Biochemist: The target is small ribosomal subunit protein bS20 from a Deltaproteobacteria bacterium: MAHIKSAKKRIRQNEKRRLRNQAVKTRFRNLIKECRLAISAGKKEEAEQVFKKTKSAIARAVSKGVIHKNTGSRYISRLNQLLNRVSQKSQ

The starting design, our first baseline, is a 92-residue minibinder: SDEDELEKDMFVDELEDMIDRLKEMASVYKEYADKSPDFLEALELKASAEQAEALVVIFKQIIEVVKENDNIEEIKELKKAVKKVYKKVLKQ

The predicted pose of the binder on its target:
Amino acid sequence: MAHIKSAKKRIRQNEKRRLRNQAVKTRFRNLIKECRLAISAGKKEEAEQVFKKTKSAIARAVSKGVIHKNTGSRYISRLNQLLNRVSQKSQ
Amino acid sequence: SDEDELEKDMFVDELEDMIDRLKEMASVYKEYADKSPDFLEALELKASAEQAEALVVIFKQIIEVVKENDNIEEIKELKKAVKKVYKKVLKQ
């Protein structure tokens, strides 16, 4: 019983370390969601402003080693393609 | 669609986070199983490690399903099921 309790305690301690990385991930994920909502609503200027914030948050996550550079670039590219679709749709 | 591919990419990223945590849990359980002088305690710790490792294998297979599946509604339902299973494992 003592070793089971110690294992669970160490797992909880490891989770506390992950909380900082999780907050960084939560921030850019929420910004991606905001950007997608603005795009789907056709709010081009709002979507562009949120996209700038999203790129910055993703760049910060990459700099901190929270996500790989290739993952960050892929998210930015896919969002940019969605944003371009709003511009073409208004024609 | 680009929106569907973004959804899939973000789900794969979440699955990779879950896999990393499950691998760390398995490693901790194995370490304490090796240290335990109590046979039944060691067996329980080894069983917990094996459960976490089995989920790692399953979640890796789910990543491949997500990458190959074009039906976004099925992927969203799969995401709900994965999160339910993962939460149950964390609450043990």
């Amino acid at each position: 019983m003592a070793h089971i309790k110690s294992a669970k305690k160490r797992i909880r301690q490891n989770e506390k370390r992950r909380l900082r990385n999780q907050a960084v991930k939560t921030r850019f994920r929420n910004l991606i969601k905001e950007c997608r909502l603005a795009i789907s609503a056709g709010k081009k200027e709002e979507a562009e402003q949120v996209f700038k914030k999203t790129k910055s948050a993703i760049a910060r996550a990459v700099s901190k080693g929270v996500i790989h550079k290739n993952t960050g670039s892929r998210y930015i590219s896919r969002l940019n393609q969605l944003l371009n679709r709003v511009s073409q749709k208004s024609q | 669609s680009d929106e569907d591919e973004l959804e899939k990419d973000m789900f794969v990223d979440e699955l990779e986070d879950m896999i990393d945590r499950l691998k760390e849990m398995a490693s901790v359980y194995k370490e304490y199983a090796d240290k335990s002088p109590d046979f039944l305690e060691a067996l329980e710790l080894k069983a917990s490690a094996e459960q976490a490792e089995a989920l790692v294998v399953i979640f890796k297979q789910i990543i491949e399903v997500v990458k190959e599946n074009d039906n976004i509604e099925e992927i969203k339902e799969l995401k709900k099921a994965v999160k339910k299973v993962y939460k149950k494992v964390l609450k043990q």

Where do they meet?

Structural biologist: The binder's first helix lies along a helical, positively charged surface that includes target R10, K25, R29, R36 and R78. Its second helix meets the target's N-terminus. All structures and outcomes here are computed predictions rather than measurements.

Biochemist: Should the binder edit M10->N be avoided?

Structural biologist: Yes, predicted binding drops sharply. M10, in the first helix, rests against target R29, I32 and Y75. Asparagine offers only a hydrogen bond to Y75, and binder E3 loses its salt bridge to target R36. A small polar group apparently cannot replace that packing.

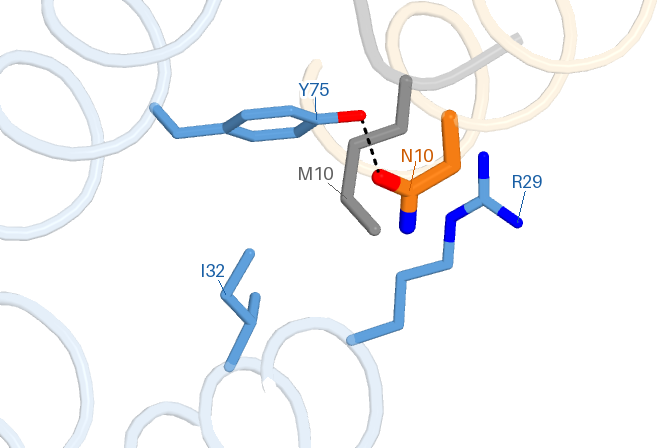
M10->N, with the old side chain gray, the new one orange, and target R29, I32 and Y75 blue. The close-ups each come from a single predicted structure, whose polar contacts are dashed; the description keeps to bonds found in a majority of the models.

Biochemist: Can you tell me whether M10->Y/Y32->G damages the interface?

Structural biologist: Yes, predicted binding suffers. Tyrosine at 10 keeps target R29 and Y75 but misses I32. Farther along the helix, glycine gives up the ring that lay against target H3, S6 and A7, and may also loosen the helix. Either edit could be responsible.

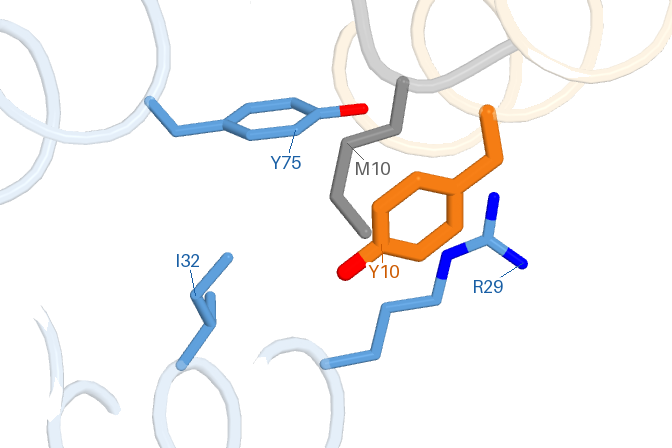
M10->Y beside target R29, I32 and Y75.

Biochemist: Judge the E5->D/L45->I candidate: does binding drop?

Structural biologist: Yes, it drops in the prediction. Aspartate adds a salt bridge to target R78, while isoleucine, in the second helix, touches target H3 and I4 just as leucine does. These contacts don't explain the decline.

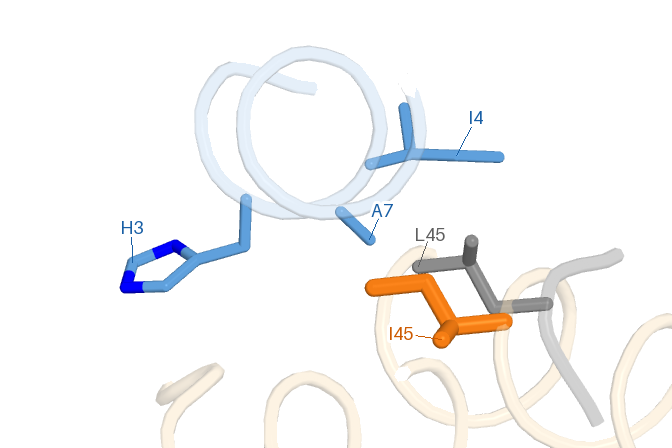
L45->I with target H3, I4 and A7.

Biochemist: Would ordering K35->M/L45->F/Q92->N give me a better binder?

Structural biologist: No, a much worse one is predicted. Methionine removes a positive charge near target R10, but none of the new residues holds a steady contact. Position 45 leaves target H3 and I4, and the binder's last residue loses its backbone hydrogen bond to target K8. Binder S36 and E41 also shed contacts, suggesting a looser hold on the target's N-terminus.

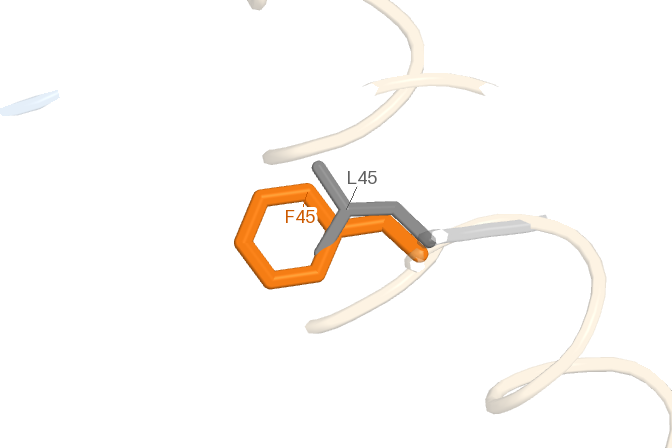
L45->F, with the old binder laid onto the new pose and no target residue near enough to draw.

Biochemist: Assuming V28->I/Y32->E/E44->I were built, would it beat the baseline?

Structural biologist: Yes, it is predicted to, and it becomes the baseline. Where tyrosine only made packing contacts, E32 hydrogen-bonds to target H3 and S6 and pairs with R10. I28 keeps target A7, R10 and I11, while I44 gives target I4 a nonpolar neighbour. All are plausible benefits, but their shares cannot be separated.

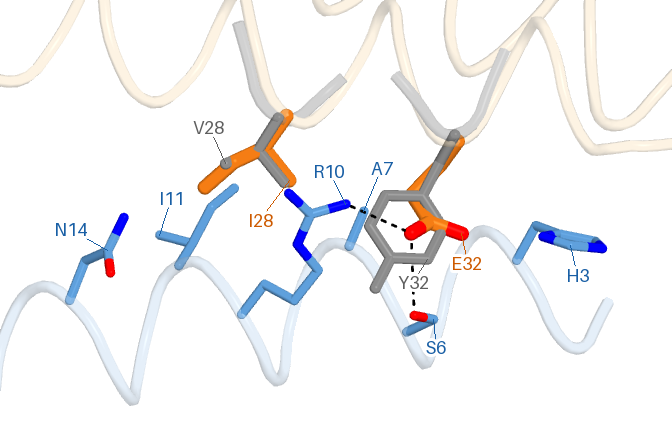
Y32->E and V28->I with target H3, S6, A7, R10, I11 and N14.

Biochemist: What is your best estimate: does E3->S/D9->E strengthen, weaken or preserve binding?

Structural biologist: Preserves it, by this estimate, so the baseline stays. Near the binder's start, serine trades a salt bridge with target R36 for a hydrogen bond. E9 retains aspartate's bridges to target R74 and R78, so the charge pairing there survives.

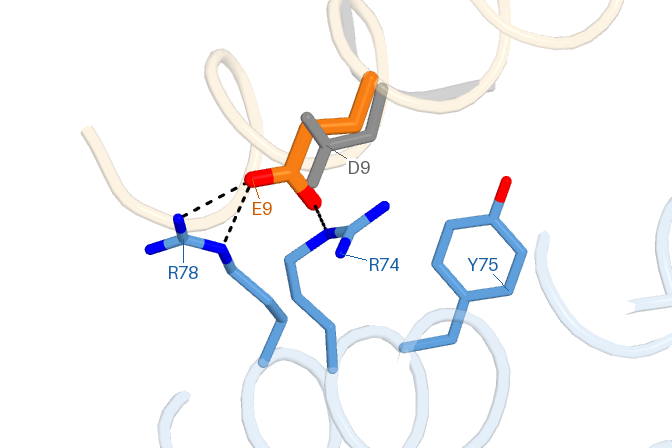
D9->E beside target R74, Y75 and R78.

Biochemist: Should E14->D be avoided?

Structural biologist: No, it boosts predicted binding and is carried forward. Glutamate at this first-helix position only grazes target R29, whereas aspartate forms salt bridges with both K25 and R29. Binder D13 also gains a bridge to K25. The charge is unchanged, so the shorter side chain probably positions it better.

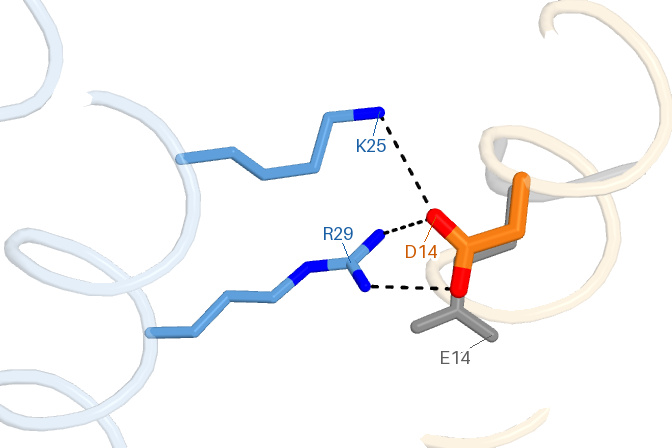
E14->D with target K25 and R29.

Biochemist: Would you say M10->L/S36->D damages the interface?

Structural biologist: No, predicted binding holds, though neither edit is kept. Leucine stays against target R29 and Y75 but loses I32. In the binder's loop, position 36 lets go of target H3 while neighbouring P37 picks it up, so losses and gains may cancel.

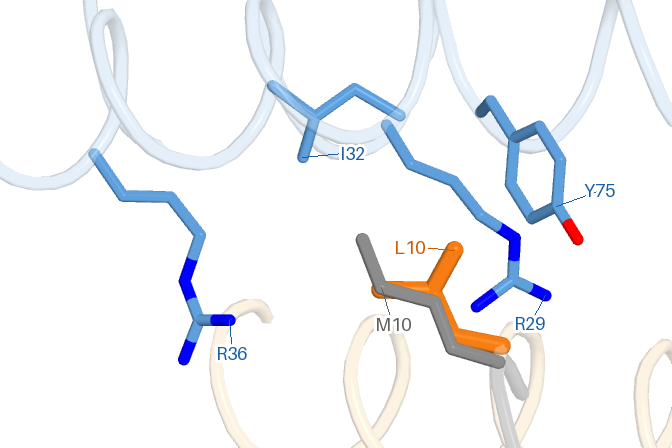
M10->L among target R29, I32, R36 and Y75.

Biochemist: Judge E5->K/D14->F: does binding drop?

Structural biologist: Yes, modelled binding drops. Lysine puts a positive charge beside target R78, and phenylalanine forfeits the bridges to target K25 and R29 without finding a steady partner. Both seem poorly matched to this basic surface.

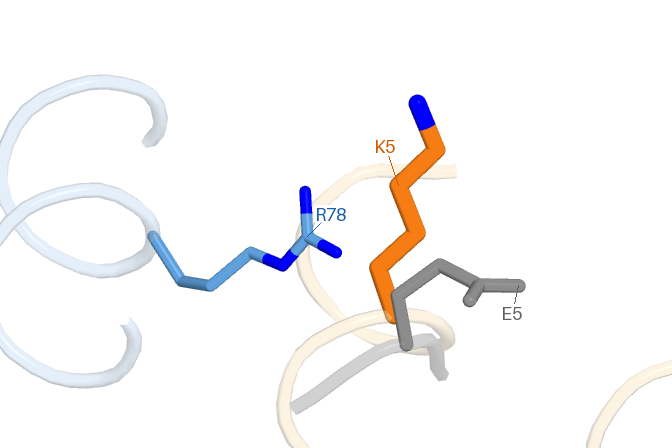
E5->K beside target R78.

Biochemist: Would ordering M10->F/R21->S give me a better binder than I have now?

Structural biologist: Yes, a better one is predicted, and both edits join the baseline. F10 lies against target R29 and Y75, and touches K33 instead of I32. Serine, in mid-helix, sacrifices a salt bridge to target E15 but removes a positive charge near target R18. Aromatic packing, reduced repulsion or both could account for the gain.

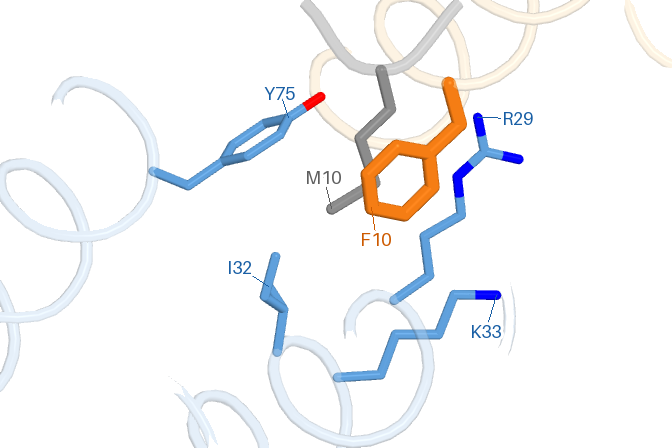
M10->F with target R29, I32, K33 and Y75.

Biochemist: Assuming D13->G were built, would it beat that baseline?

Structural biologist: Probably not; it is predicted to fall short. D13 pairs with target K25 and R29, and glycine keeps neither. Losing the charge likely matters, and glycine's flexibility may also be a cost within a helix.

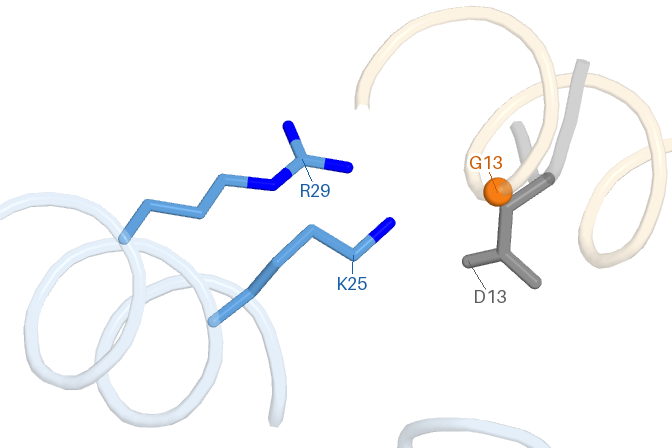
D13->G with target K25 and R29.

Biochemist: Could you estimate whether F10->I/E41->D strengthens, weakens or preserves binding?

Structural biologist: Weakens it, by this estimate. Isoleucine keeps target R29 but loses K33 and Y75. E41, in the second helix, hydrogen-bonds to the backbone of target A2, H3 and I4, while aspartate bonds only to that of M1. Both replacements may lack the necessary reach.

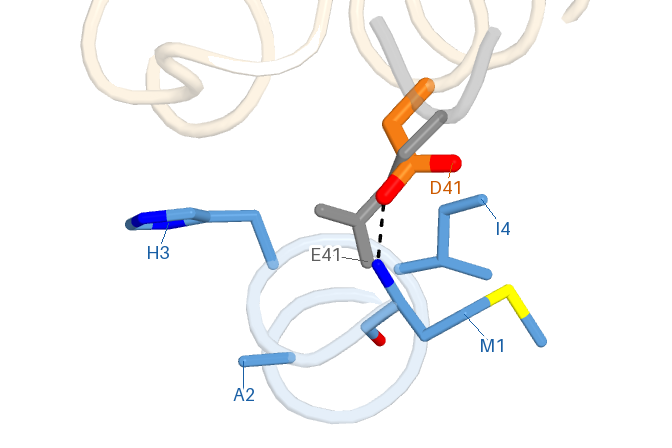
E41->D beside target M1, A2, H3 and I4.

Biochemist: Should F10->D be avoided?

Structural biologist: Yes, predicted binding falls steeply. Aspartate gains a salt bridge to target R29 and a hydrogen bond to target Y75, but loses the ring's packing against K33 and Y75. As with asparagine, polar bonds seem a poor exchange for hydrophobic bulk here.

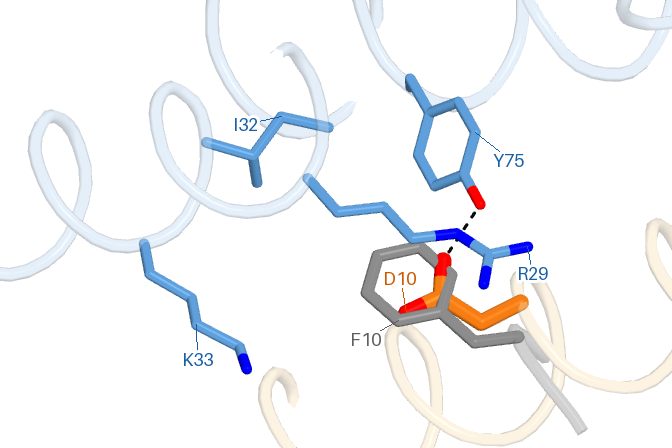
F10->D with target R29, I32, K33 and Y75.

Biochemist: Can you tell me whether Y86->K damages the interface?

Structural biologist: No, binding is expected to hold, and the baseline keeps Y86. This third-helix tyrosine hydrogen-bonds to target E15 and R18. Lysine substitutes a salt bridge to E15, while binder D13 shifts from target K25 and R29 to R74 and Y75. It looks like an even trade.

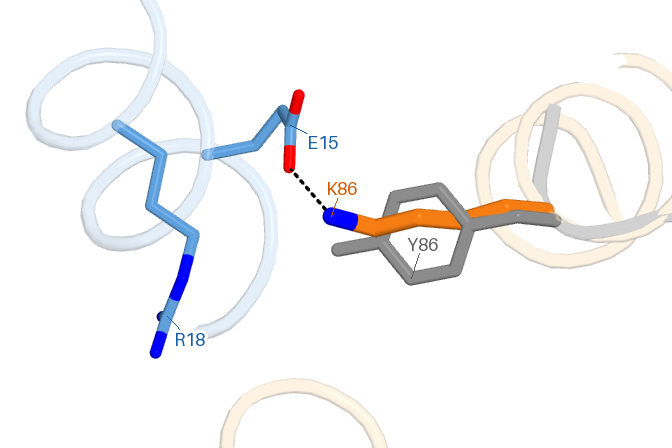
Y86->K beside target E15 and R18.

Biochemist: Judge D14->E/E32->Y: does binding drop?

Structural biologist: Yes, it drops heavily in the prediction. Both edits restore starting residues. E14 loses the salt bridge to target R29, and Y32 replaces the polar bonds to target H3, S6 and R10 with packing alone. That fits the earlier preference for aspartate at 14, though it doesn't isolate position 32.

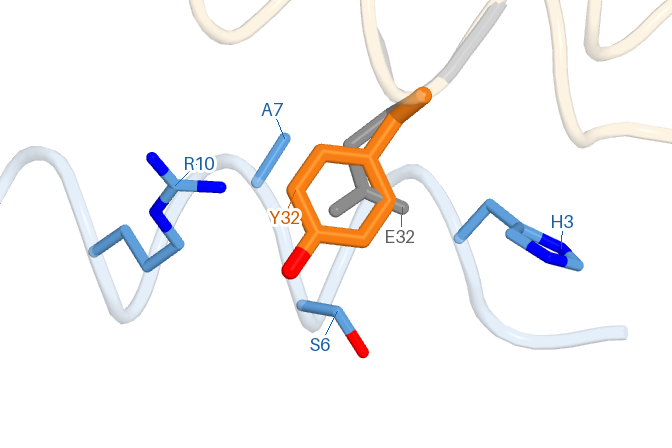
E32->Y with target H3, S6, A7 and R10, the old binder laid onto the new pose.

Biochemist: Would ordering D9->E/M18->L give me a better binder?

Structural biologist: Yes, a better one by prediction, and both edits are kept. D9 pairs only with target R78 in this baseline, whereas E9 reaches R74 too. L18 settles against target R18, where methionine had no lasting contact. D9->E was also part of a neutral candidate earlier, so it cannot take sole credit.

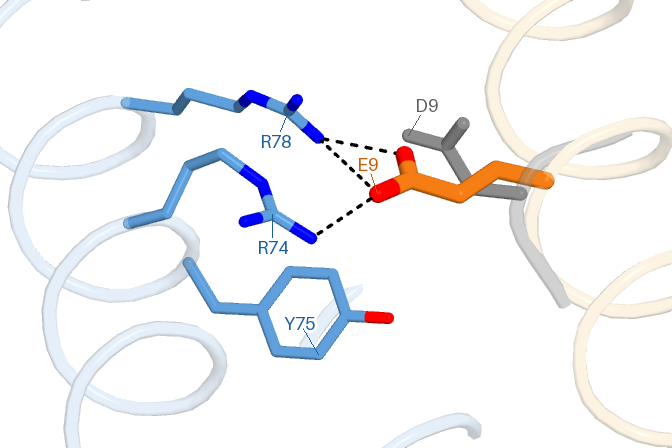
D9->E with target R74, Y75 and R78.

Biochemist: Assuming D2->G/D14->E/L45->W were built, would it beat the baseline?

Structural biologist: Probably not; it is predicted to fall far short. Position 2 only brushes target R36 either way, but E14 again loses the bridge to target R29. Tryptophan keeps target I4 and swaps H3 for A7, while binder I28 and Y29 lose target I11 and A7, respectively. Its bulk may disturb the nearby packing.

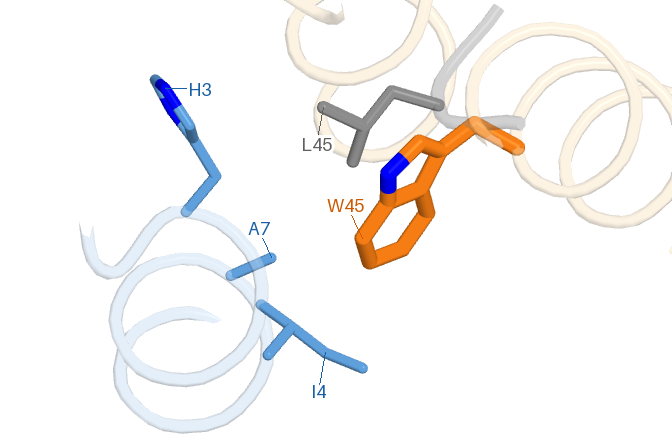
L45->W beside target H3, I4 and A7.

Biochemist: Which design comes out best overall?

Structural biologist: The one carrying D9->E/M10->F/E14->D/M18->L/R21->S/V28->I/Y32->E/E44->I. It is predicted to bind far better than the start, with a confidently modelled interface: SDEDELEKEFFVDDLEDLIDSLKEMASIYKEEADKSPDFLEALILKASAEQAEALVVIFKQIIEVVKENDNIEEIKELKKAVKKVYKKVLKQ

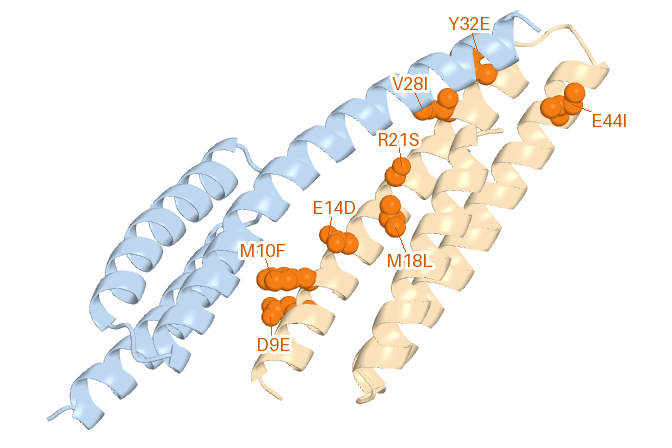
The final complex, with the target pale blue, the binder pale orange and side chains that differ from the start as orange spheres.

Biochemist: So what does this target want from a binder?

Structural biologist: The predictions favor well-placed acids along the binder's first helix: E9 for target R74 and R78, D13 and D14 for the target's K25 and R29 patch, and E32 for target H3, S6 and R10. Single edits support D13 and D14 directly, while the others rest on combined edits.

Among those acids, they favor a sizeable hydrophobic residue at binder position 10, against target R29 and Y75, with phenylalanine in the best design. Toward the target's N-terminus, binder I28, I44 and L45 supply aliphatic packing, and E41 reaches the target's backbone.

They argue against small polar residues at 10, even with a complementary charge, and against glycine at 13 or glutamate at 14. Aromatics at 45 and a positive charge facing target R78 also look best avoided, though those appear only alongside other edits.